Q: What chemical problem does this site pose for a binder?

A: The target, a nuclear transport factor 2 family protein from Gammaproteobacteria, mixes aromatic and aliphatic side chains with lysines and arginines. A binder has to cover greasy surface without stranding charged groups. All structures and binding changes here come from computation, and none has been measured.

Q: The target sequence is: MTHDIAALTARVSALENERLVSACMHRYMRLCDDLNVDTDLQPLLELFTSDAVWEGEGDYYRKKLGRHIGVAAIGDMFARYTRPPAHFRFNLHVLGNEVIHVADNTAQGQWVLVQPSDFTSGLSHLNAAQINADFKFHNGHWRISHFRTRNLFSRAMSTPWQQGESVPVPPATTAKESTHE

The starting minibinder is: SLKVTVEDFDDEEDYREALYFGLAYGKNYIRENYGDAGSLSKEEYDRIHNKAADAYMKNPPSPEI

Structure prediction before any mutation:
């Protein structure tokens, strides 16, 4: 293994940038979890470049989500979820199968998203998507320059999350006690 | 009757989805704010339910966010 300081520094820097790109996407998803009535959108929009594109891909998501060009248009899309009545009781964004490539001041990432949602209507939903995103590094920050989401499946739950049965607990060690209480 | 109609949507599928969520929201609104709906007349139930459903349908949820 070549062990000069310049080579090691370059390898460490590449790993650090992958973690920062991952953190940018994770922050985006955490902010989306919190999107609700009167949410301040500025922290979310700061994650985008000014010329960023946010879009749905494939027949279903292109129609449902559209294509939004520029951070102002992206802000208008998110603003829908900041007006009454509230949409979500919770809207969880769980990312997996992360692949990130960094080259100089650009990066690309891929994820699978699994998204359980609970609506203020009392309904519940499970959604999954393939996410592809491009990033640019500028002034010390990685920002999303292109966000693409393609539906894998979308399913209403037959039993809403709030109406599901509790996870069973094992019975107590004494033979005379009931665990039903 | 609901004031929001299919003409307020780009296509019929978007309307059907919004309607599904709006009707569920109206029912849940009644349950949460009035408990036993049997205490409301049918006219009161429909008025309260449909007002809530219409408000929800004007900005229906999209889980893809």
């Amino acid at each position: 293994m070549t062990h000069d300081i310049a080579a090691l520094t370059a390898r460490v820097s590449a790993l650090e940038n992958e973690r920062l790109v991952s953190a940018c996407m994770h922050r985006y998803m955490r902010l989306c979890d919190d999107l609700n009535v009167d949410t301040d959108l500025q922290p979310l929009l700061e994650l985008f470049t000014s010329d960023a594109v946010w879009e749905g891909e494939g027949d279903y998501y292109r129609k449902k989500l559209g294509r939004h060009i520029g951070v102002a248009a992206i802000g208008d899309m998110f603003a829908r979820y900041t007006r009454p009545p509230a949409h979500f009781r919770f809207n969880l964004h769980v990312l997996g199968n992360e692949v990130i490539h960094v080259a100089d001041n650009t990066a690309q990432g891929q994820w699978v998203l699994v998204q359980p949602s609970d609506f203020t209507s009392g309904l519940s939903h499970l959604n999954a998507a393939q996410i592809n995103a491009d990033f640019k590094f500028h002034n010390g920050h990685w920002r999303i320059s292109h966000f693409r989401t393609r539906n894998l499946f979308s399913r209403a739950m037959s039993t809403p999350w709030q109406q599901g049965e509790s996870v069973p607990v094992p019975p107590a060690t004494t033979a005379k006690e009931s665990t039903h209480e | 009757s609901l004031k929001v109609t299919v003409e307020d949507f780009d296509d019929e599928e978007d309307y059907r989805e919004a309607l599904y969520f709006g009707l569920a929201y109206g029912k849940n609104y009644i349950r949460e704010n009035y408990g036993d709906a049997g205490s409301l007349s049918k006219e009161e139930y429909d008025r309260i339910h449909n007002k809530a459903a219409d408000a929800y349908m004007k900005n229906p949820p999209s889980p893809e966010i």

Mutations always refer to the binder. What does Y25W+I65P do, in the first helix and at the C-terminus?

A: It ranks lower than the start. Neither design can be placed reliably on the target, so contacts cannot say why.

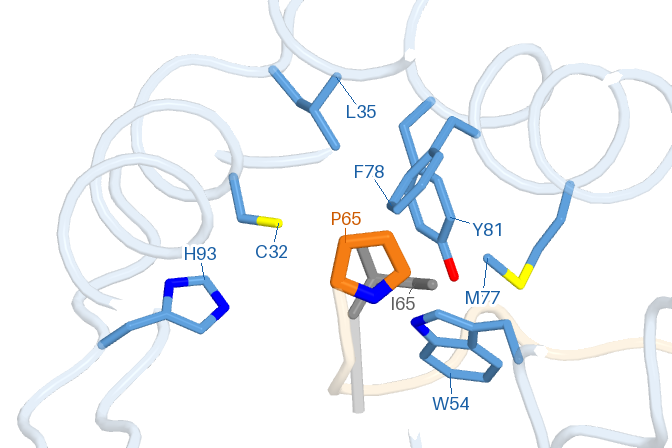
Binder I65P near target W54, M77 and F78, with the old side chain gray, the new one orange and target residues blue. The close-ups each come from a single predicted structure, whose polar contacts are dashed; the description keeps to bonds found in a majority of the models.

Q: What about N28L+I65F?

A: Predicted affinity decreases. Both side chains become more hydrophobic, but the binding mode stays uncertain.

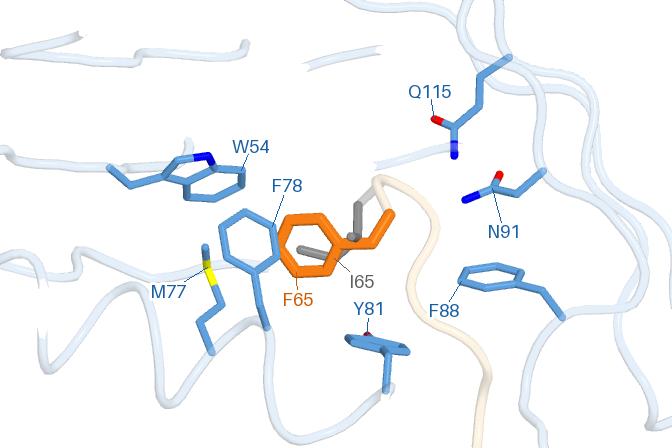
Binder I65F with target W54, F78, Y81 and F88.

Q: And A55N+I65H?

A: The predicted effect is negative. Polar groups enter the second helix and the C-terminus, with no dependable pose to interpret.

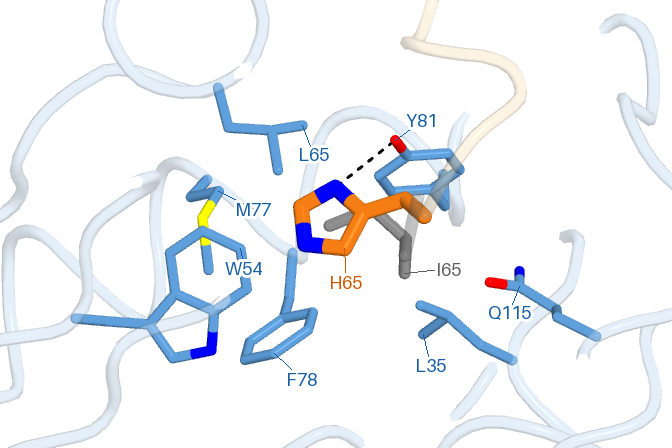
Binder I65H with target L35, W54, M77 and F78.

Q: What does E17Q do?

A: It ranks about level. Removing this first-helix charge leaves the placement unresolved, and the start remains the running best.

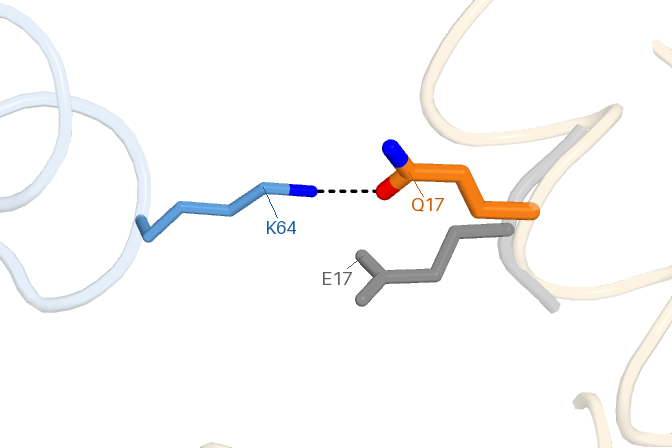
Binder E17Q with target K64.

Q: The next step is H49F+S62P.

A: Predicted affinity increases, making this the running best, and a credible pose emerges. Binder P62, in the C-terminal loop, rests against target K64 and L65, and its backbone hydrogen-bonds to target Y81. Binder F49, in the second helix, makes no lasting target contact. Proline may stiffen the loop into a useful shape, but neither mutation is tested alone.

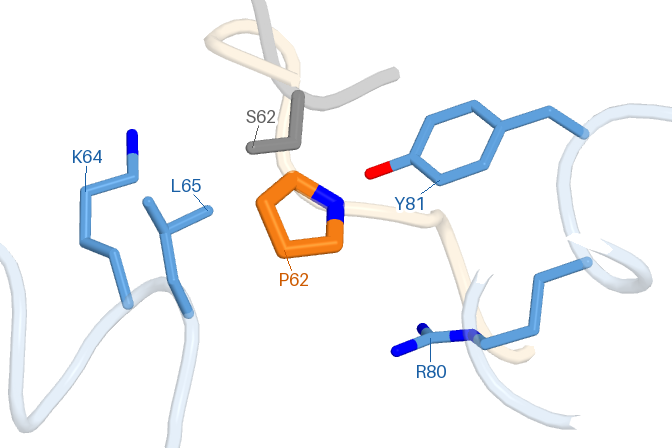
Binder S62P with target K64, L65, R80 and Y81.

Q: How does Y20K+Y25R compare?

A: It ranks lower, and the pose becomes uncertain. In the running best, binder Y20 lies against target L123, and binder Y25 against target T120 and S121. Flexible cations probably replace these broad rings poorly.

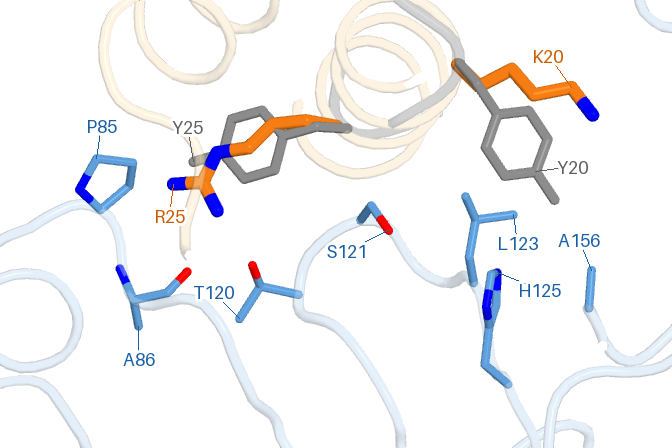
Binder Y25R and Y20K, laid onto the earlier design's pose, with target T120, S121 and L123.

Q: And K3L+Y25R?

A: The predicted effect is negative, with no reliable placement. Binder K3 has no stable target contact to lose, so suspicion falls on removing the binder's Y25 ring, though that is not isolated.

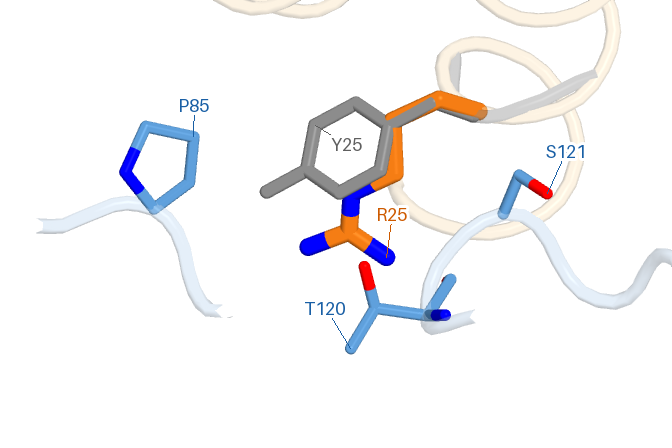
Binder Y25R, laid onto the earlier design's pose, with target P85, T120 and S121.

Q: What happens with Y20R+E32Q?

A: Predicted affinity decreases and the pose is in doubt. The ring covering target L123 goes, as does the charge that binder E32 brings to a salt bridge with target R89. Either loss could matter.

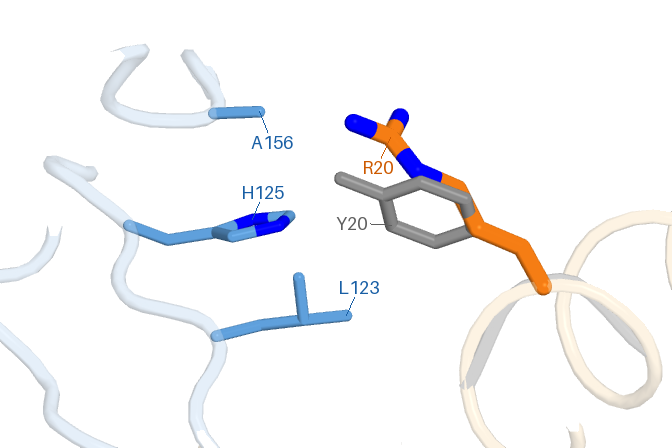
Binder Y20R, laid onto the earlier design's pose, with target L123 and H125.

Q: What about P63Y+I65H?

A: This ranks lower and lacks a trustworthy pose. In the running best, binder P63 touches target F119. Binder I65 nestles among target W54, M77, F78, Y81 and F88, its backbone hydrogen-bonding to target N91, H93 and Q115. Polar histidine plausibly suits that greasy pocket less well, though the tyrosine may also contribute.

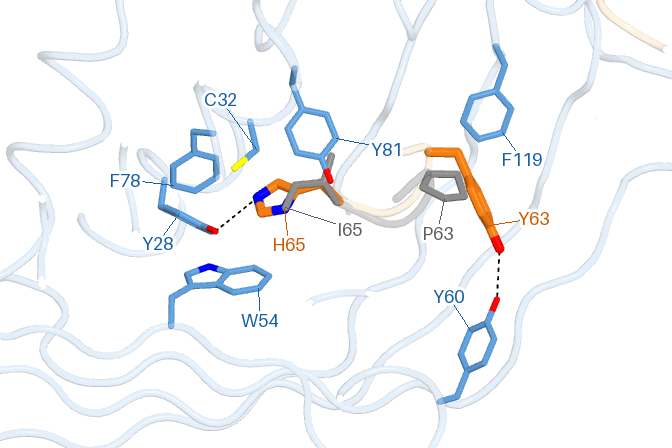
Binder I65H and P63Y with target W54, F78, Y81 and F119.

Q: And P60G+P61Y?

A: The predicted effect is negative, and the placement becomes unclear. Before the change, binder P60's backbone hydrogen-bonds to target R80, while binder P61 sits against target R80, Y81 and H87. Removing both prolines may loosen the loop too much.

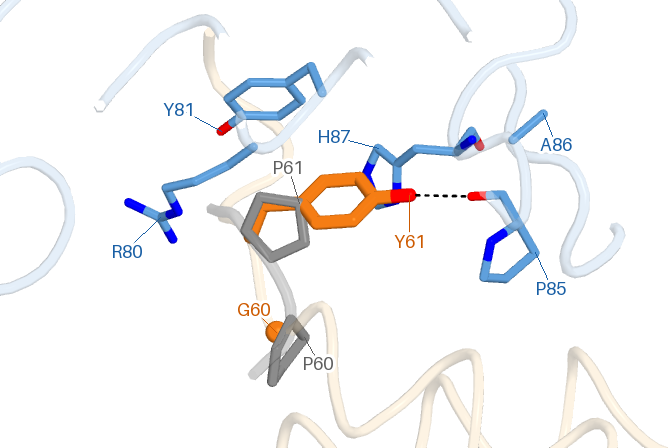
Binder P61Y and P60G with target R80, Y81 and H87.

Q: How does A24V+I65V fare?

A: Predicted affinity decreases, without a convincing pose. Valine might crowd target L123, which binder A24 touches, or underfill the pocket that holds binder I65. This step cannot separate the two.

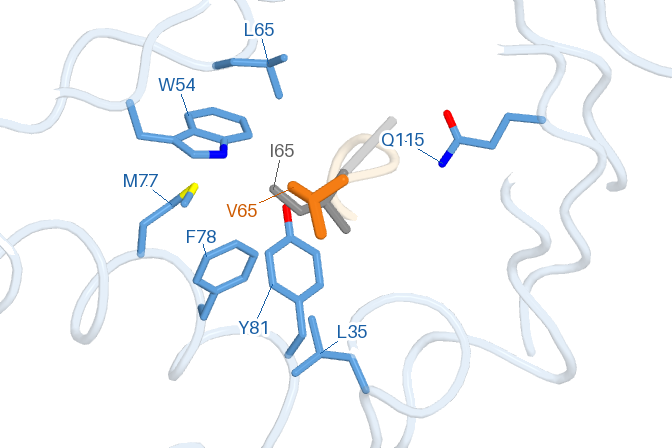
Binder I65V with target W54, M77, F78 and Y81.

Q: What does P61L do?

A: Predicted affinity is essentially unchanged, so it is not kept. Leucine meets target R80, Y81 and H87 just as proline does. Hydrogen bonds appear from binder N59 to target R80's backbone and from binder E64 to target S154, with no evident net benefit.

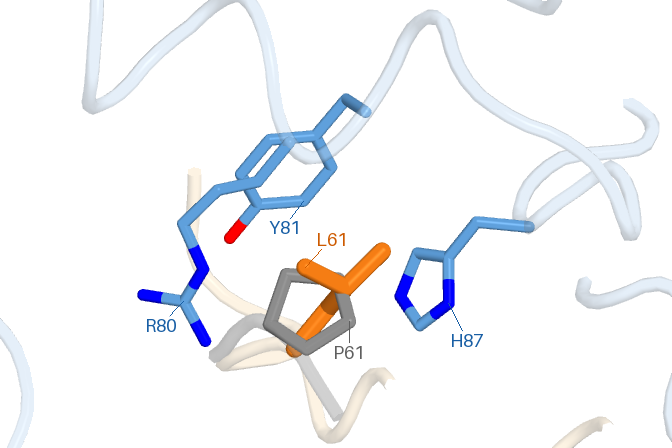
Binder P61L with target R80, Y81 and H87.

Q: Next comes L2M+P63L.

A: It ranks higher and becomes the running best. Where binder P63 reaches only target F119, leucine also reaches target H87 and F88, and binder Y56 now leans on target H87. Binder position 2 has no persistent target contact either way, which points toward the leucine without proving it.

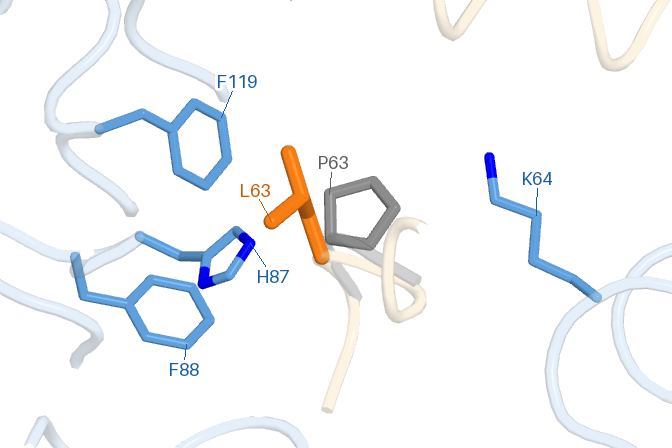
Binder P63L with target H87, F88 and F119.

Q: What does L63P do, with binder M2 retained?

A: Predicted affinity decreases sharply, so leucine stays. Proline keeps target F119 but gives up target H87 and F88, and binder I65 loses touch with target L35. A new hydrogen bond from binder E64 to target S154 does not compensate. This isolates binder position 63, where leucine's reach across the aromatic patch seems important.

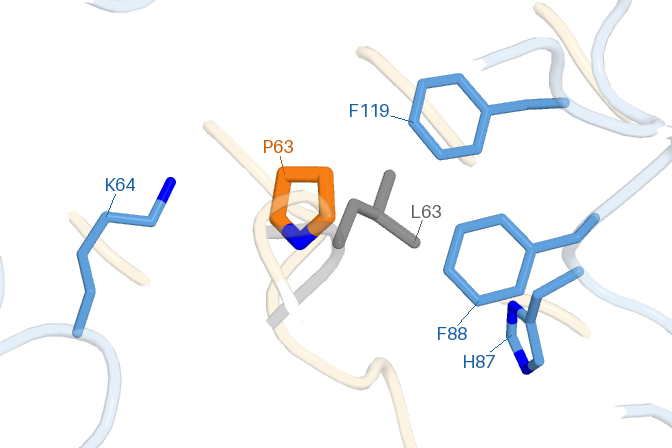
Binder L63P with target H87, F88 and F119.

Q: And P61Y alone?

A: It ranks lower. Tyrosine keeps proline's neighbors and adds hydrogen bonds to target H87, including its backbone. Binder Y25 gains target P85, and binder N59 bonds to target R80's backbone. However, binder I65 loses target L35. The ring may shift the loop, but the contacts do not clearly explain the result.

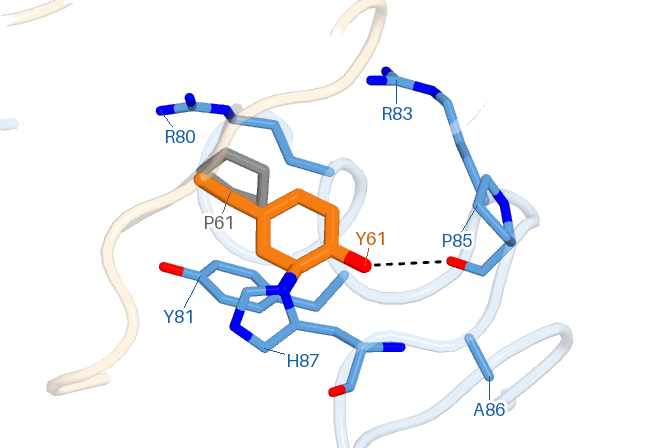
Binder P61Y with target R80, Y81 and H87.

Q: What about P60F?

A: The predicted effect is positive, giving a new running best. Proline's backbone hydrogen bond to target R80 goes, and phenylalanine only grazes target R80 and H87. Meanwhile, binder N59 hydrogen-bonds to target R80's backbone and, through its own backbone, to target H87. The benefit may come from the loop resettling more than from the ring itself.

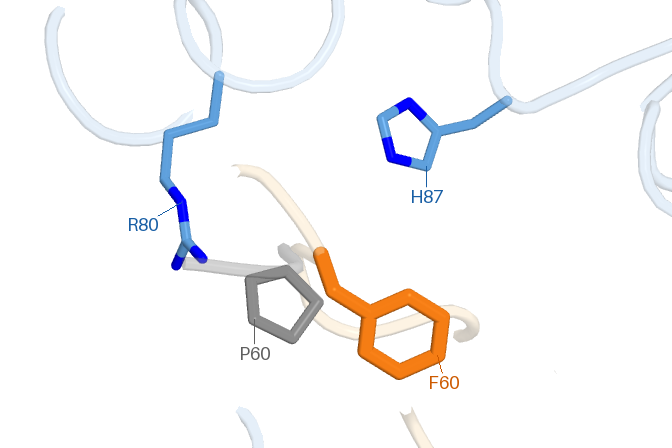
Binder P60F with target R80 and H87.

Q: And M2L+D14N?

A: Predicted affinity increases, and both mutations are kept. Binder position 2 still has no regular target partner, and in the first helix, asparagine gives up binder D14's salt bridge with target K63. The contacts do not explain the gain, and neither mutation can be credited alone.

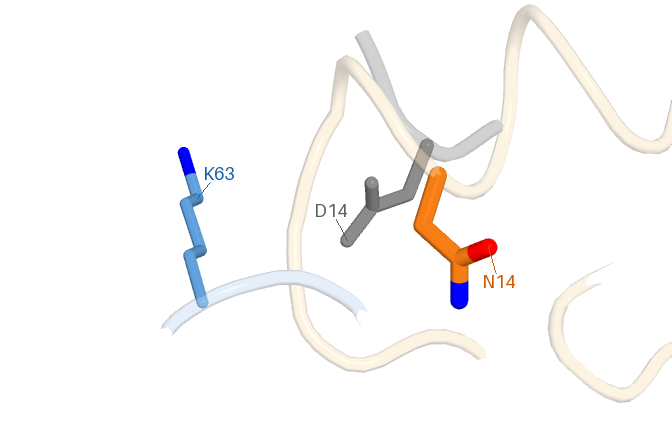
Binder D14N with target K63.

Q: Which design is best overall?

A: The one from that step, carrying D14N+H49F+P60F+S62P+P63L relative to the start. It ranks far higher than the start, and its interface is predicted with confidence.

Its sequence is: SLKVTVEDFDDEENYREALYFGLAYGKNYIRENYGDAGSLSKEEYDRIFNKAADAYMKNFPPLEI

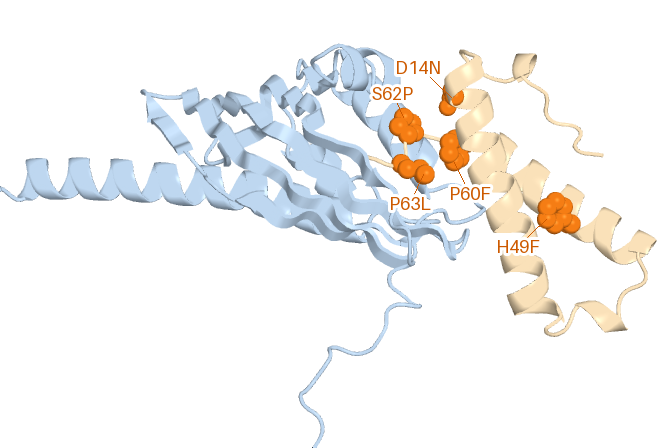
The whole final complex, with the target pale blue, the binder pale orange and side chains that differ from the start as orange spheres.

Q: What does this target want from a binder?

A: The predictions favor a C-terminal loop with well-fitted hydrophobic side chains. Binder I65 occupies the pocket lined by target L35, W54, M77, F78, Y81 and F88, with its backbone hydrogen-bonded. Binder L63, the best-supported single choice, covers target H87 and F119. Binder position 62 appears suited to proline, 61 accepts proline or leucine, and 60 prefers phenylalanine to proline.

Along the first helix, the modelled interface uses binder Y20, F21, A24 and Y25 against the target surface from F119 to H125. Acidic side chains meet the target's cations: binder D11 and E13 pair with target K63, binder E17 and E64 with target K64, and binder E32 with target R89.

The predictions argue against binder proline at 63 and tyrosine at 61. They also disfavor replacing binder I65 or putting cations at binder 20 and 25, although those changes only appear alongside other mutations. Extra hydrogen bonds or salt bridges do not by themselves ensure higher predicted affinity.